# Fitting a minibinder to a PTS EIIA domain

How does a helical binder cover a surface where greasy side chains lie among charged groups and exposed backbone? Burying nonpolar surface is generally favorable, but any polar group buried along with it needs a partner to replace the water it loses. This site, on a PTS EIIA type-1 domain-containing protein from Erysipelotrichaceae, poses that problem.

The target sequence is: MFFKKKVKVEAKKGIVTVAKGSLKPITEVEDQVFASKAMGDGYAVAPTEGTICAPASGTIGSIFPTKHAITMVANDGKEIMVHMGIDTVNLKGEGFTSKVKEGQKVVAGEPIALMDLQAIAPKVPSTDVMVIFLNLDGQSVEVKTGPCELAEEDRINVA

The starting minibinder, 88 residues long, is: QELPFFMSYRFILEFLQVIKQFVENNPPPEDKEELKRVLRREFKKFVRENFEGVSEKEIREAFEFQYFIFFLAYRRQVRLLRLRRRRQ

Predicted structure:
Amino acid sequence: MFFKKKVKVEAKKGIVTVAKGSLKPITEVEDQVFASKAMGDGYAVAPTEGTICAPASGTIGSIFPTKHAITMVANDGKEIMVHMGIDTVNLKGEGFTSKVKEGQKVVAGEPIALMDLQAIAPKVPSTDVMVIFLNLDGQSVEVKTGPCELAEEDRINVA
Amino acid sequence: QELPFFMSYRFILEFLQVIKQFVENNPPPEDKEELKRVLRREFKKFVRENFEGVSEKEIREAFEFQYFIFFLAYRRQVRLLRLRRRRQ
Repeated sequence: MFFKKKVKVEAKKGIVTVAKGSLKPITEVEDQVFASKAMGDGYAVAPTEGTICAPASGTIGSIFPTKHAITMVANDGKEIMVHMGIDTVNLKGEGFTSKVKEGQKVVAGEPIALMDLQAIAPKVPSTDVMVIFLNLDGQSVEVKTGPCELAEEDRINVA
Repeated sequence: QELPFFMSYRFILEFLQVIKQFVENNPPPEDKEELKRVLRREFKKFVRENFEGVSEKEIREAFEFQYFIFFLAYRRQVRLLRLRRRRQ
């Protein structure tokens, strides 16, 4: 009779939201270095929960010594920075837990960090999680704004 | 939780323009270690040109905290320059 090897759950395709919260364009964050797109186009989530996931399937590059930012290379070659919060480098690692290691392969939506929002929020101007595309070539980022779940598909389009 | 006055977003944006101009006017450094030395030198020069009374220690610490941002900005400018040249 029909044999079917157990089908693994398919990895989410494309770019997903990195946190549960309120999704918005990068231009709306409270840091003009990022809002001006000086580091690249992107999106942001104002998180309501502290679990942060990989925005795409790929390989983890660098984890900043202060653990507030993680870079990765997506399978399609996009270079991505996930920067957790504004001015959070000054926390010197307090409130951040990495769930991954440099060189680790990840799938979109896989947890990569935890933010202790209660500890972090009173110490910084914003806990917005920013996703910056470091190497786009003539493309821009379109965002379907509003409430989002963790790892939600079809909200971010890079074209 | 205040950043040092020279680490404001406006100051960082101005230094990112220094990086852009450096990429446009200079050959790429030979390796990542030389790139870091160049960025440190240019950052120190930029701080000295814009502020008085900033100690060497303050400059060094500020640079180390921001180095990964400056490095990524440098790489982005190199990529953008290469794209412009390919279209010409």

All structures and effects on binding here come from a structure prediction model, not from measurement. Each candidate edits the binder and is compared with the best design so far, initially the starting one.

## 1. Valine in place of Phe68

Phe68, in the binder's third helix, rests against the target's Phe64 and Pro65. Following this edit, the complex is predicted to be less stable, and the starting design stays. The model cannot place the variant reliably. One possible reason is that valine, branched close to the backbone, suits a helix poorly.

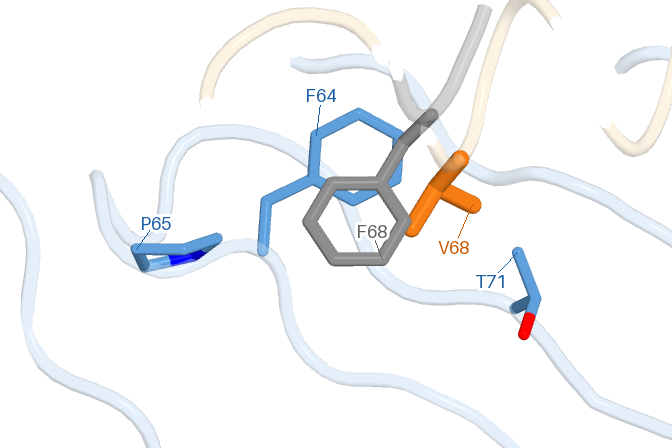
Valine in place of Phe68 near the target's Phe64, Pro65 and Thr71, with the old side chain gray, the new one orange and target residues blue. Only one of the repeated predictions is pictured each time, with dashes for its possible hydrogen bonds; the discussion ignores those that don't recur across predictions.

## 2. Proline in place of Ala73

Ala73, also in the third helix, touches the target's Met39. Put simply, proline is expected to make this binder stick less tightly, and it is dropped. No dependable binding arrangement emerges. Proline lacks a backbone amide hydrogen and probably distorts the helix.

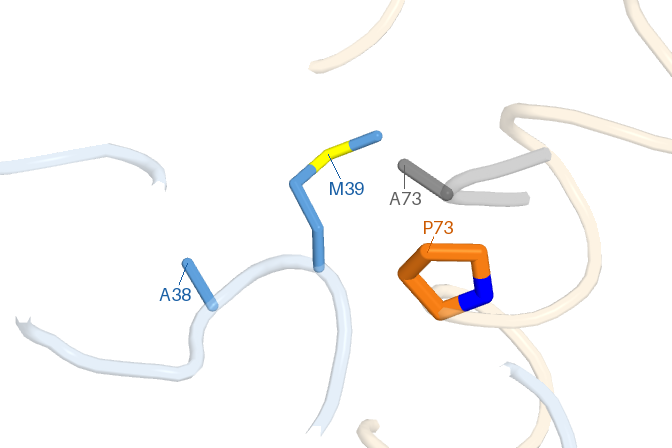
Proline in place of Ala73, with the target's Ala38 and Met39.

## 3. Tyrosine in place of Leu13

Leu13, in the first helix, contacts the target's Gln32 and Val33. Binding-wise, the tyrosine variant is predicted to be improved, and it becomes the best design so far. Tyr13 keeps both contacts and adds the target's Ser36 and Ala38, while the binder's Ile69 gains the target's Phe64. The broad ring probably covers this patch more fully.

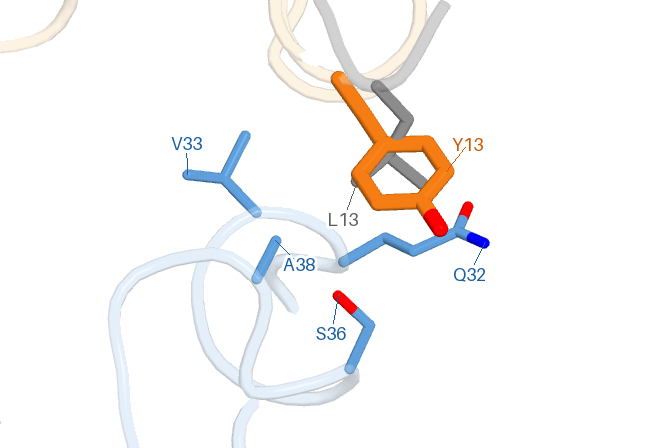
Tyrosine in place of Leu13, with the target's Gln32, Val33, Ser36 and Ala38.

## 4. Glutamate in place of Arg75

Arg75, in the third helix, forms a salt bridge with the target's Glu79. Following this edit, the modelled complex is less stable, so arginine stays. Glu75 finds no lasting partner on the target, presumably because an attraction has become a repulsion between like charges.

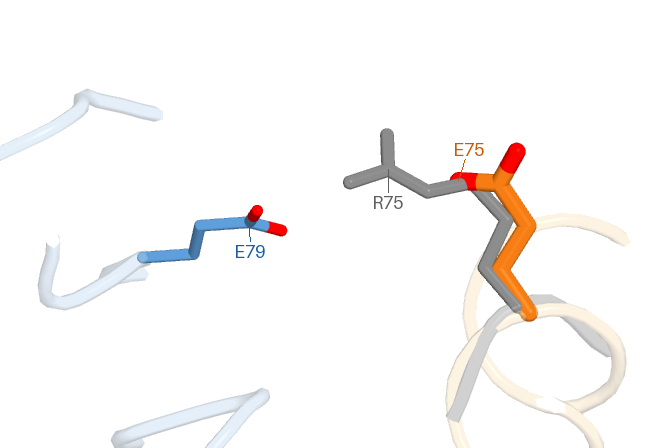
Glutamate in place of Arg75, with the target's Glu79.

## 5. Leucine in place of Tyr9

Tyr9, in the first helix, now touches the target's Asp31 and hydrogen bonds to the backbone of its Glu30. Put simply, leucine is predicted to loosen the binder's hold, and it is set aside. Leu9 still meets Asp31, but the hydrogen bond disappears. Losing tyrosine's hydroxyl and reach plausibly explains the cost.

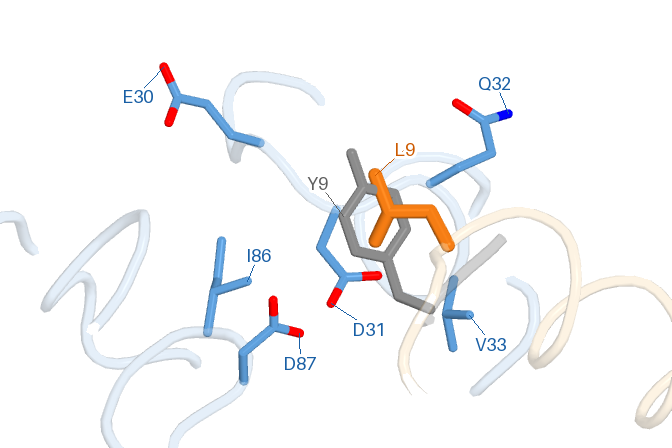
Leucine in place of Tyr9, with target residues including Glu30 and Asp31.

## 6. Aspartate in place of Arg75

Arg75 is still paired with the target's Glu79. Binding-wise, the aspartate variant is predicted to be severely impaired, and it is discarded. Its position on the target becomes uncertain. Like glutamate, aspartate reverses the charge, and its poorer fit to helices may add to the penalty.

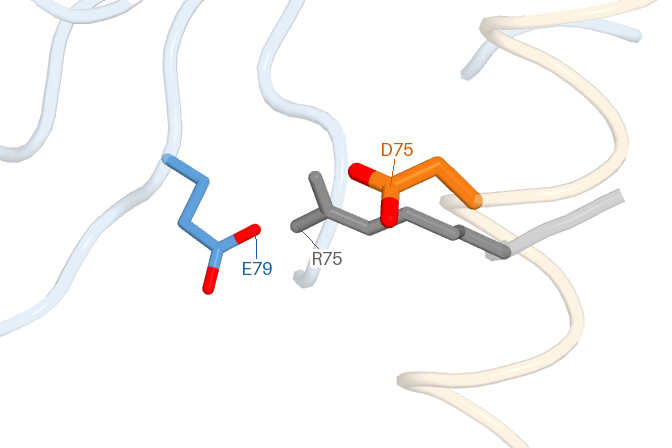
Aspartate in place of Arg75, with the target's Glu79.

## 7. Valine in place of Arg76

Arg76, in the third helix, lies against the target's Met39 and hydrogen bonds to the backbone of its Ala38. Following this edit, the computed complex is far less stable, so Arg76 remains. The model finds no convincing placement. Valine probably lacks both the length and the hydrogen bond donors needed to engage this loop.

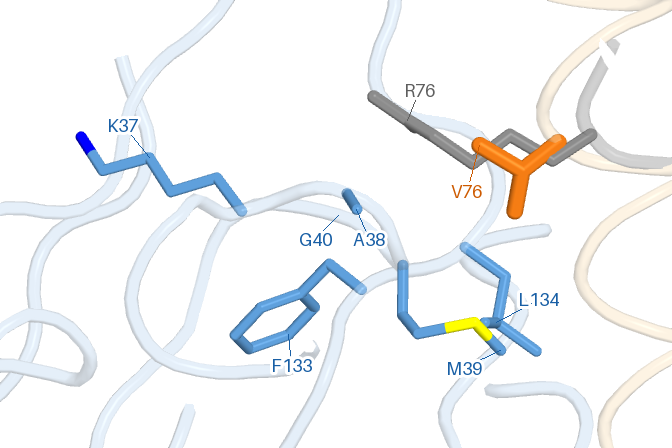
Valine in place of Arg76, with target residues including Ala38 and Met39.

## 8. Glutamine in place of Tyr13

Tyr13 covers the target's Gln32, Val33, Ser36 and Ala38. Put simply, glutamine is expected to make the binder stick much less tightly, and it is not kept. The variant has no well-defined place on the target. A flexible polar amide seems a poor substitute for a ring over valine and alanine.

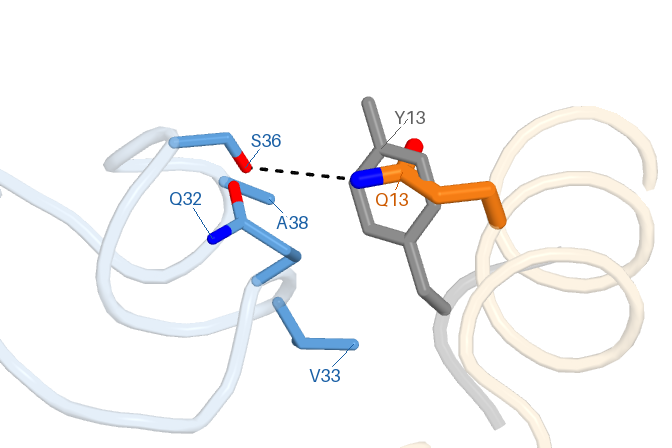
Glutamine in place of Tyr13, with the target's Gln32, Val33, Ser36 and Ala38.

## 9. Methionine in place of Ala73

Ala73 contacts only Met39 on the target. Binding-wise, the methionine variant is predicted to be essentially unchanged, and alanine stays. Met73 keeps Met39 and adds the target's Val33. The binder's Leu72 gains Met39 as its Ile69 loses it, and its Arg79 gains a hydrogen bond to the target's Asn135 backbone. There seems to be room here, but filling it brings no clear benefit.

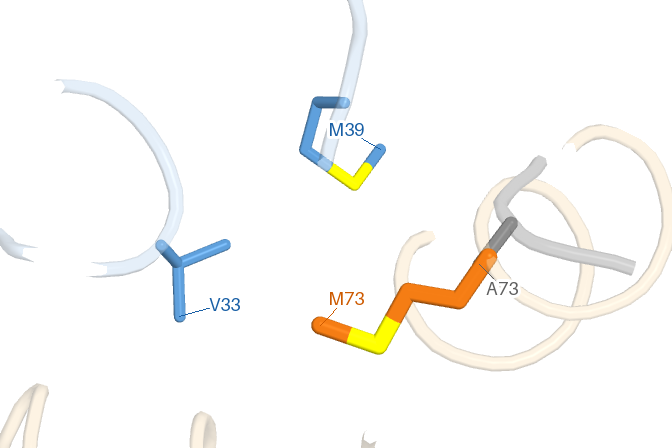
Methionine in place of Ala73, with the target's Val33 and Met39.

## 10. Leucine in place of Arg76

Arg76 still engages the target's Met39 and Ala38 backbone. Following this edit, the complex is predicted to be much less stable, and leucine is rejected. The model cannot settle on a bound arrangement. Leucine suits helices better than valine does, so their shared penalty points toward the loss of arginine's reach and polar tip.

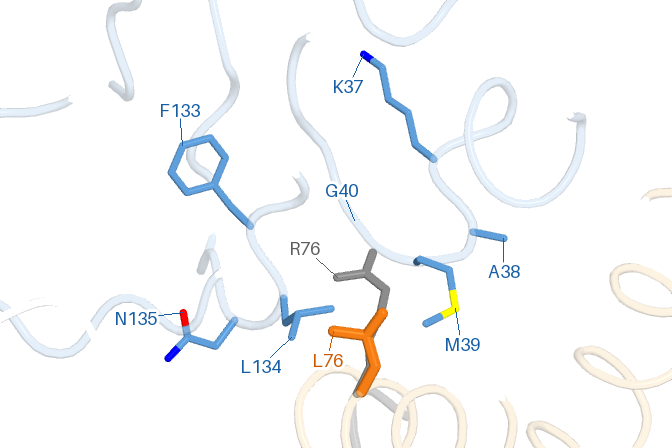
Leucine in place of Arg76, laid onto the earlier design's pose, with target residues including Ala38 and Met39.

## 11. Phenylalanine in place of both Tyr13 and Ile69

Tyr13 spans the target's Gln32, Val33, Ser36 and Ala38, while Ile69, in the third helix, touches its Met39, Phe64 and Met81. Put simply, the pair is predicted to tighten binding, and both edits carry forward. Phe13 keeps its predecessor's contacts except Ser36. Phe69 keeps all of isoleucine's and adds the target's Val33, Phe34 and His83. Fuller coverage of this largely nonpolar patch is a plausible reason, but neither edit is tested alone.

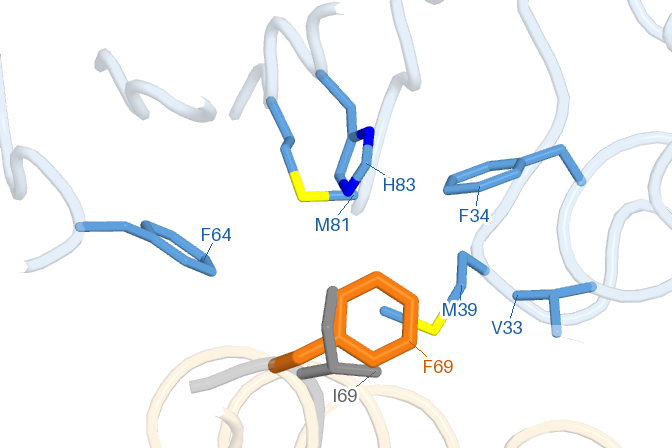
Phenylalanine in place of Ile69, with the target's Val33, Phe34, Met39, Phe64, Met81 and His83.

## 12. Methionine in place of Phe13 and isoleucine in place of Arg87

Phe13 touches the target's Gln32, Val33 and Ala38. Arg87, ending the third helix, has no persistent target contact at this stage. Binding-wise, this variant is predicted to be impaired, and neither edit is kept.

Met13 loses Gln32, and Ile87 finds no partner. The binder's Tyr9 trades the target's Asp31, Phe34 and a hydrogen bond to His83 for Gln32. The binder's Ile12 and Leu72 gain the target's Val33 and Thr71, respectively. Rearrangement around the first helix may be costly, though either edit could be responsible.

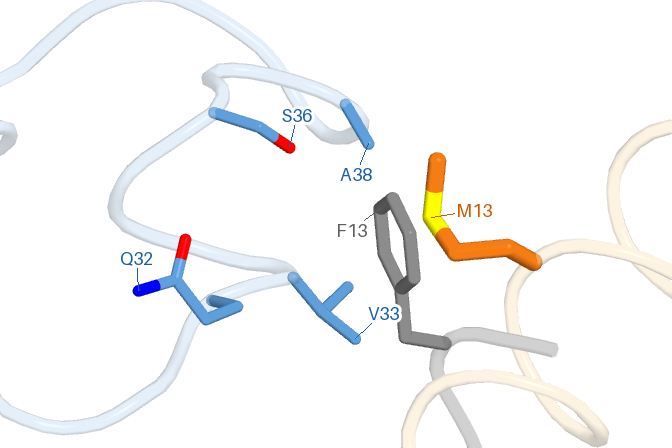
Methionine in place of Phe13, with the target's Gln32, Val33, Ser36 and Ala38.

## 13. Aspartate in place of Phe68

Phe68 lies against the target's Phe64 and Pro65. Following this edit, the modelled complex is more stable, and it becomes the best design so far. Asp68 retains only Phe64, so the contacts do not explain the gain. The ring is evidently dispensable in this design, which cautions against blaming valine's earlier result simply on lost bulk.

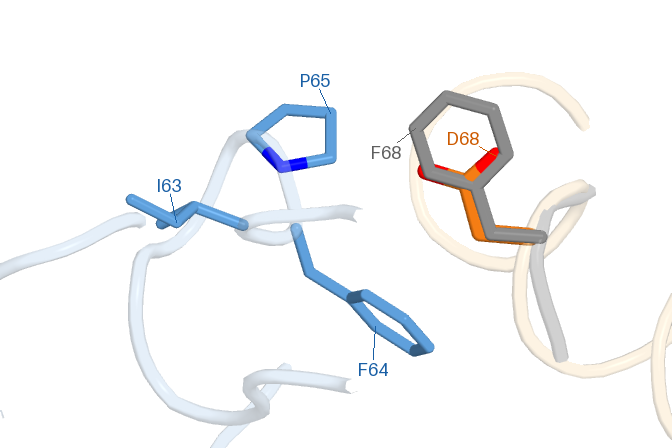
Aspartate in place of Phe68, with the target's Ile63, Phe64 and Pro65.

## 14. Asparagine in place of Phe5

Phe5, in the binder's opening loop, makes no sustained target contact. Put simply, the asparagine variant is expected to stick about as before, and Phe5 stays. Asn5 also remains off the target, which probably explains the indifference, although the binder's Phe13 loses the target's Ala38.

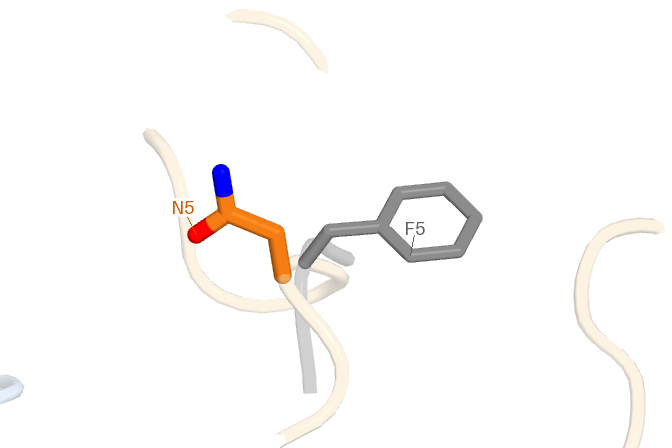
Asparagine in place of Phe5, with no target residue close enough to be drawn.

## 15. Serine in place of Arg79

Arg79, in the third helix, runs along the target's Asn135, Leu136 and Asp137, hydrogen bonding to the backbone of the first two. Binding-wise, the serine variant is predicted to be greatly impaired, and it is dropped. Ser79 only grazes Asn135 and is probably too short to make those bonds.

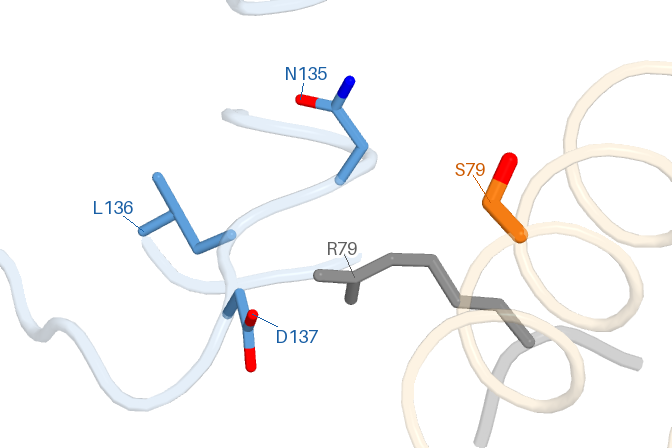
Serine in place of Arg79, with the target's Asn135, Leu136 and Asp137.

## What this target wants

The best design overall is candidate 13, which differs from the start by Phe13, Asp68 and Phe69. It is predicted to bind far better, with a confidently modelled interface.

Its sequence is: QELPFFMSYRFIFEFLQVIKQFVENNPPPEDKEELKRVLRREFKKFVRENFEGVSEKEIREAFEFQYDFFFLAYRRQVRLLRLRRRRQ

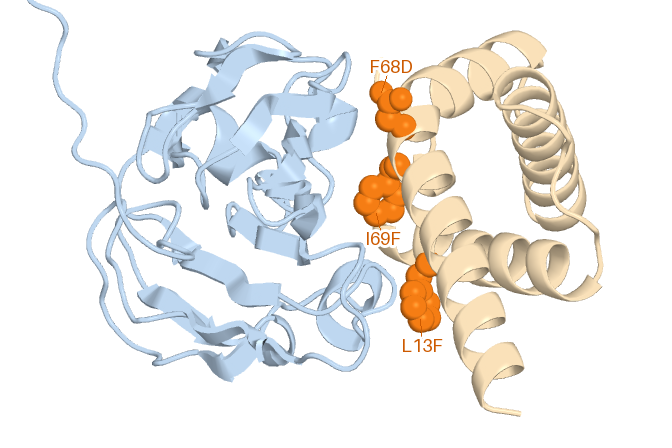
The final complex, with the target pale blue, the binder pale orange and side chains that differ from the start as orange spheres.

The predictions favor an aromatic ring at binder position 13, over the target's Val33 and Ala38. They favor Phe69, tested only together with Phe13, amid the target's Phe34, Met39, Phe64 and Met81. Tyrosine at binder position 9 offers both a ring and a hydrogen bond, finally to the target's His83.

Along the binder's third helix, they favor three arginines: Arg75 for the target's Glu79, Arg76 for the backbone at its Lys37 and Ala38, and Arg79 for the backbone at its Asn135 and Leu136. Aspartate is preferred at binder position 68 for unclear reasons, position 73 accepts alanine or methionine, and position 5 tolerates asparagine.

The binder edits they disfavor are acids at 75, valine or leucine at 76, serine at 79, glutamine at 13, leucine at 9, valine at 68 and proline at 73.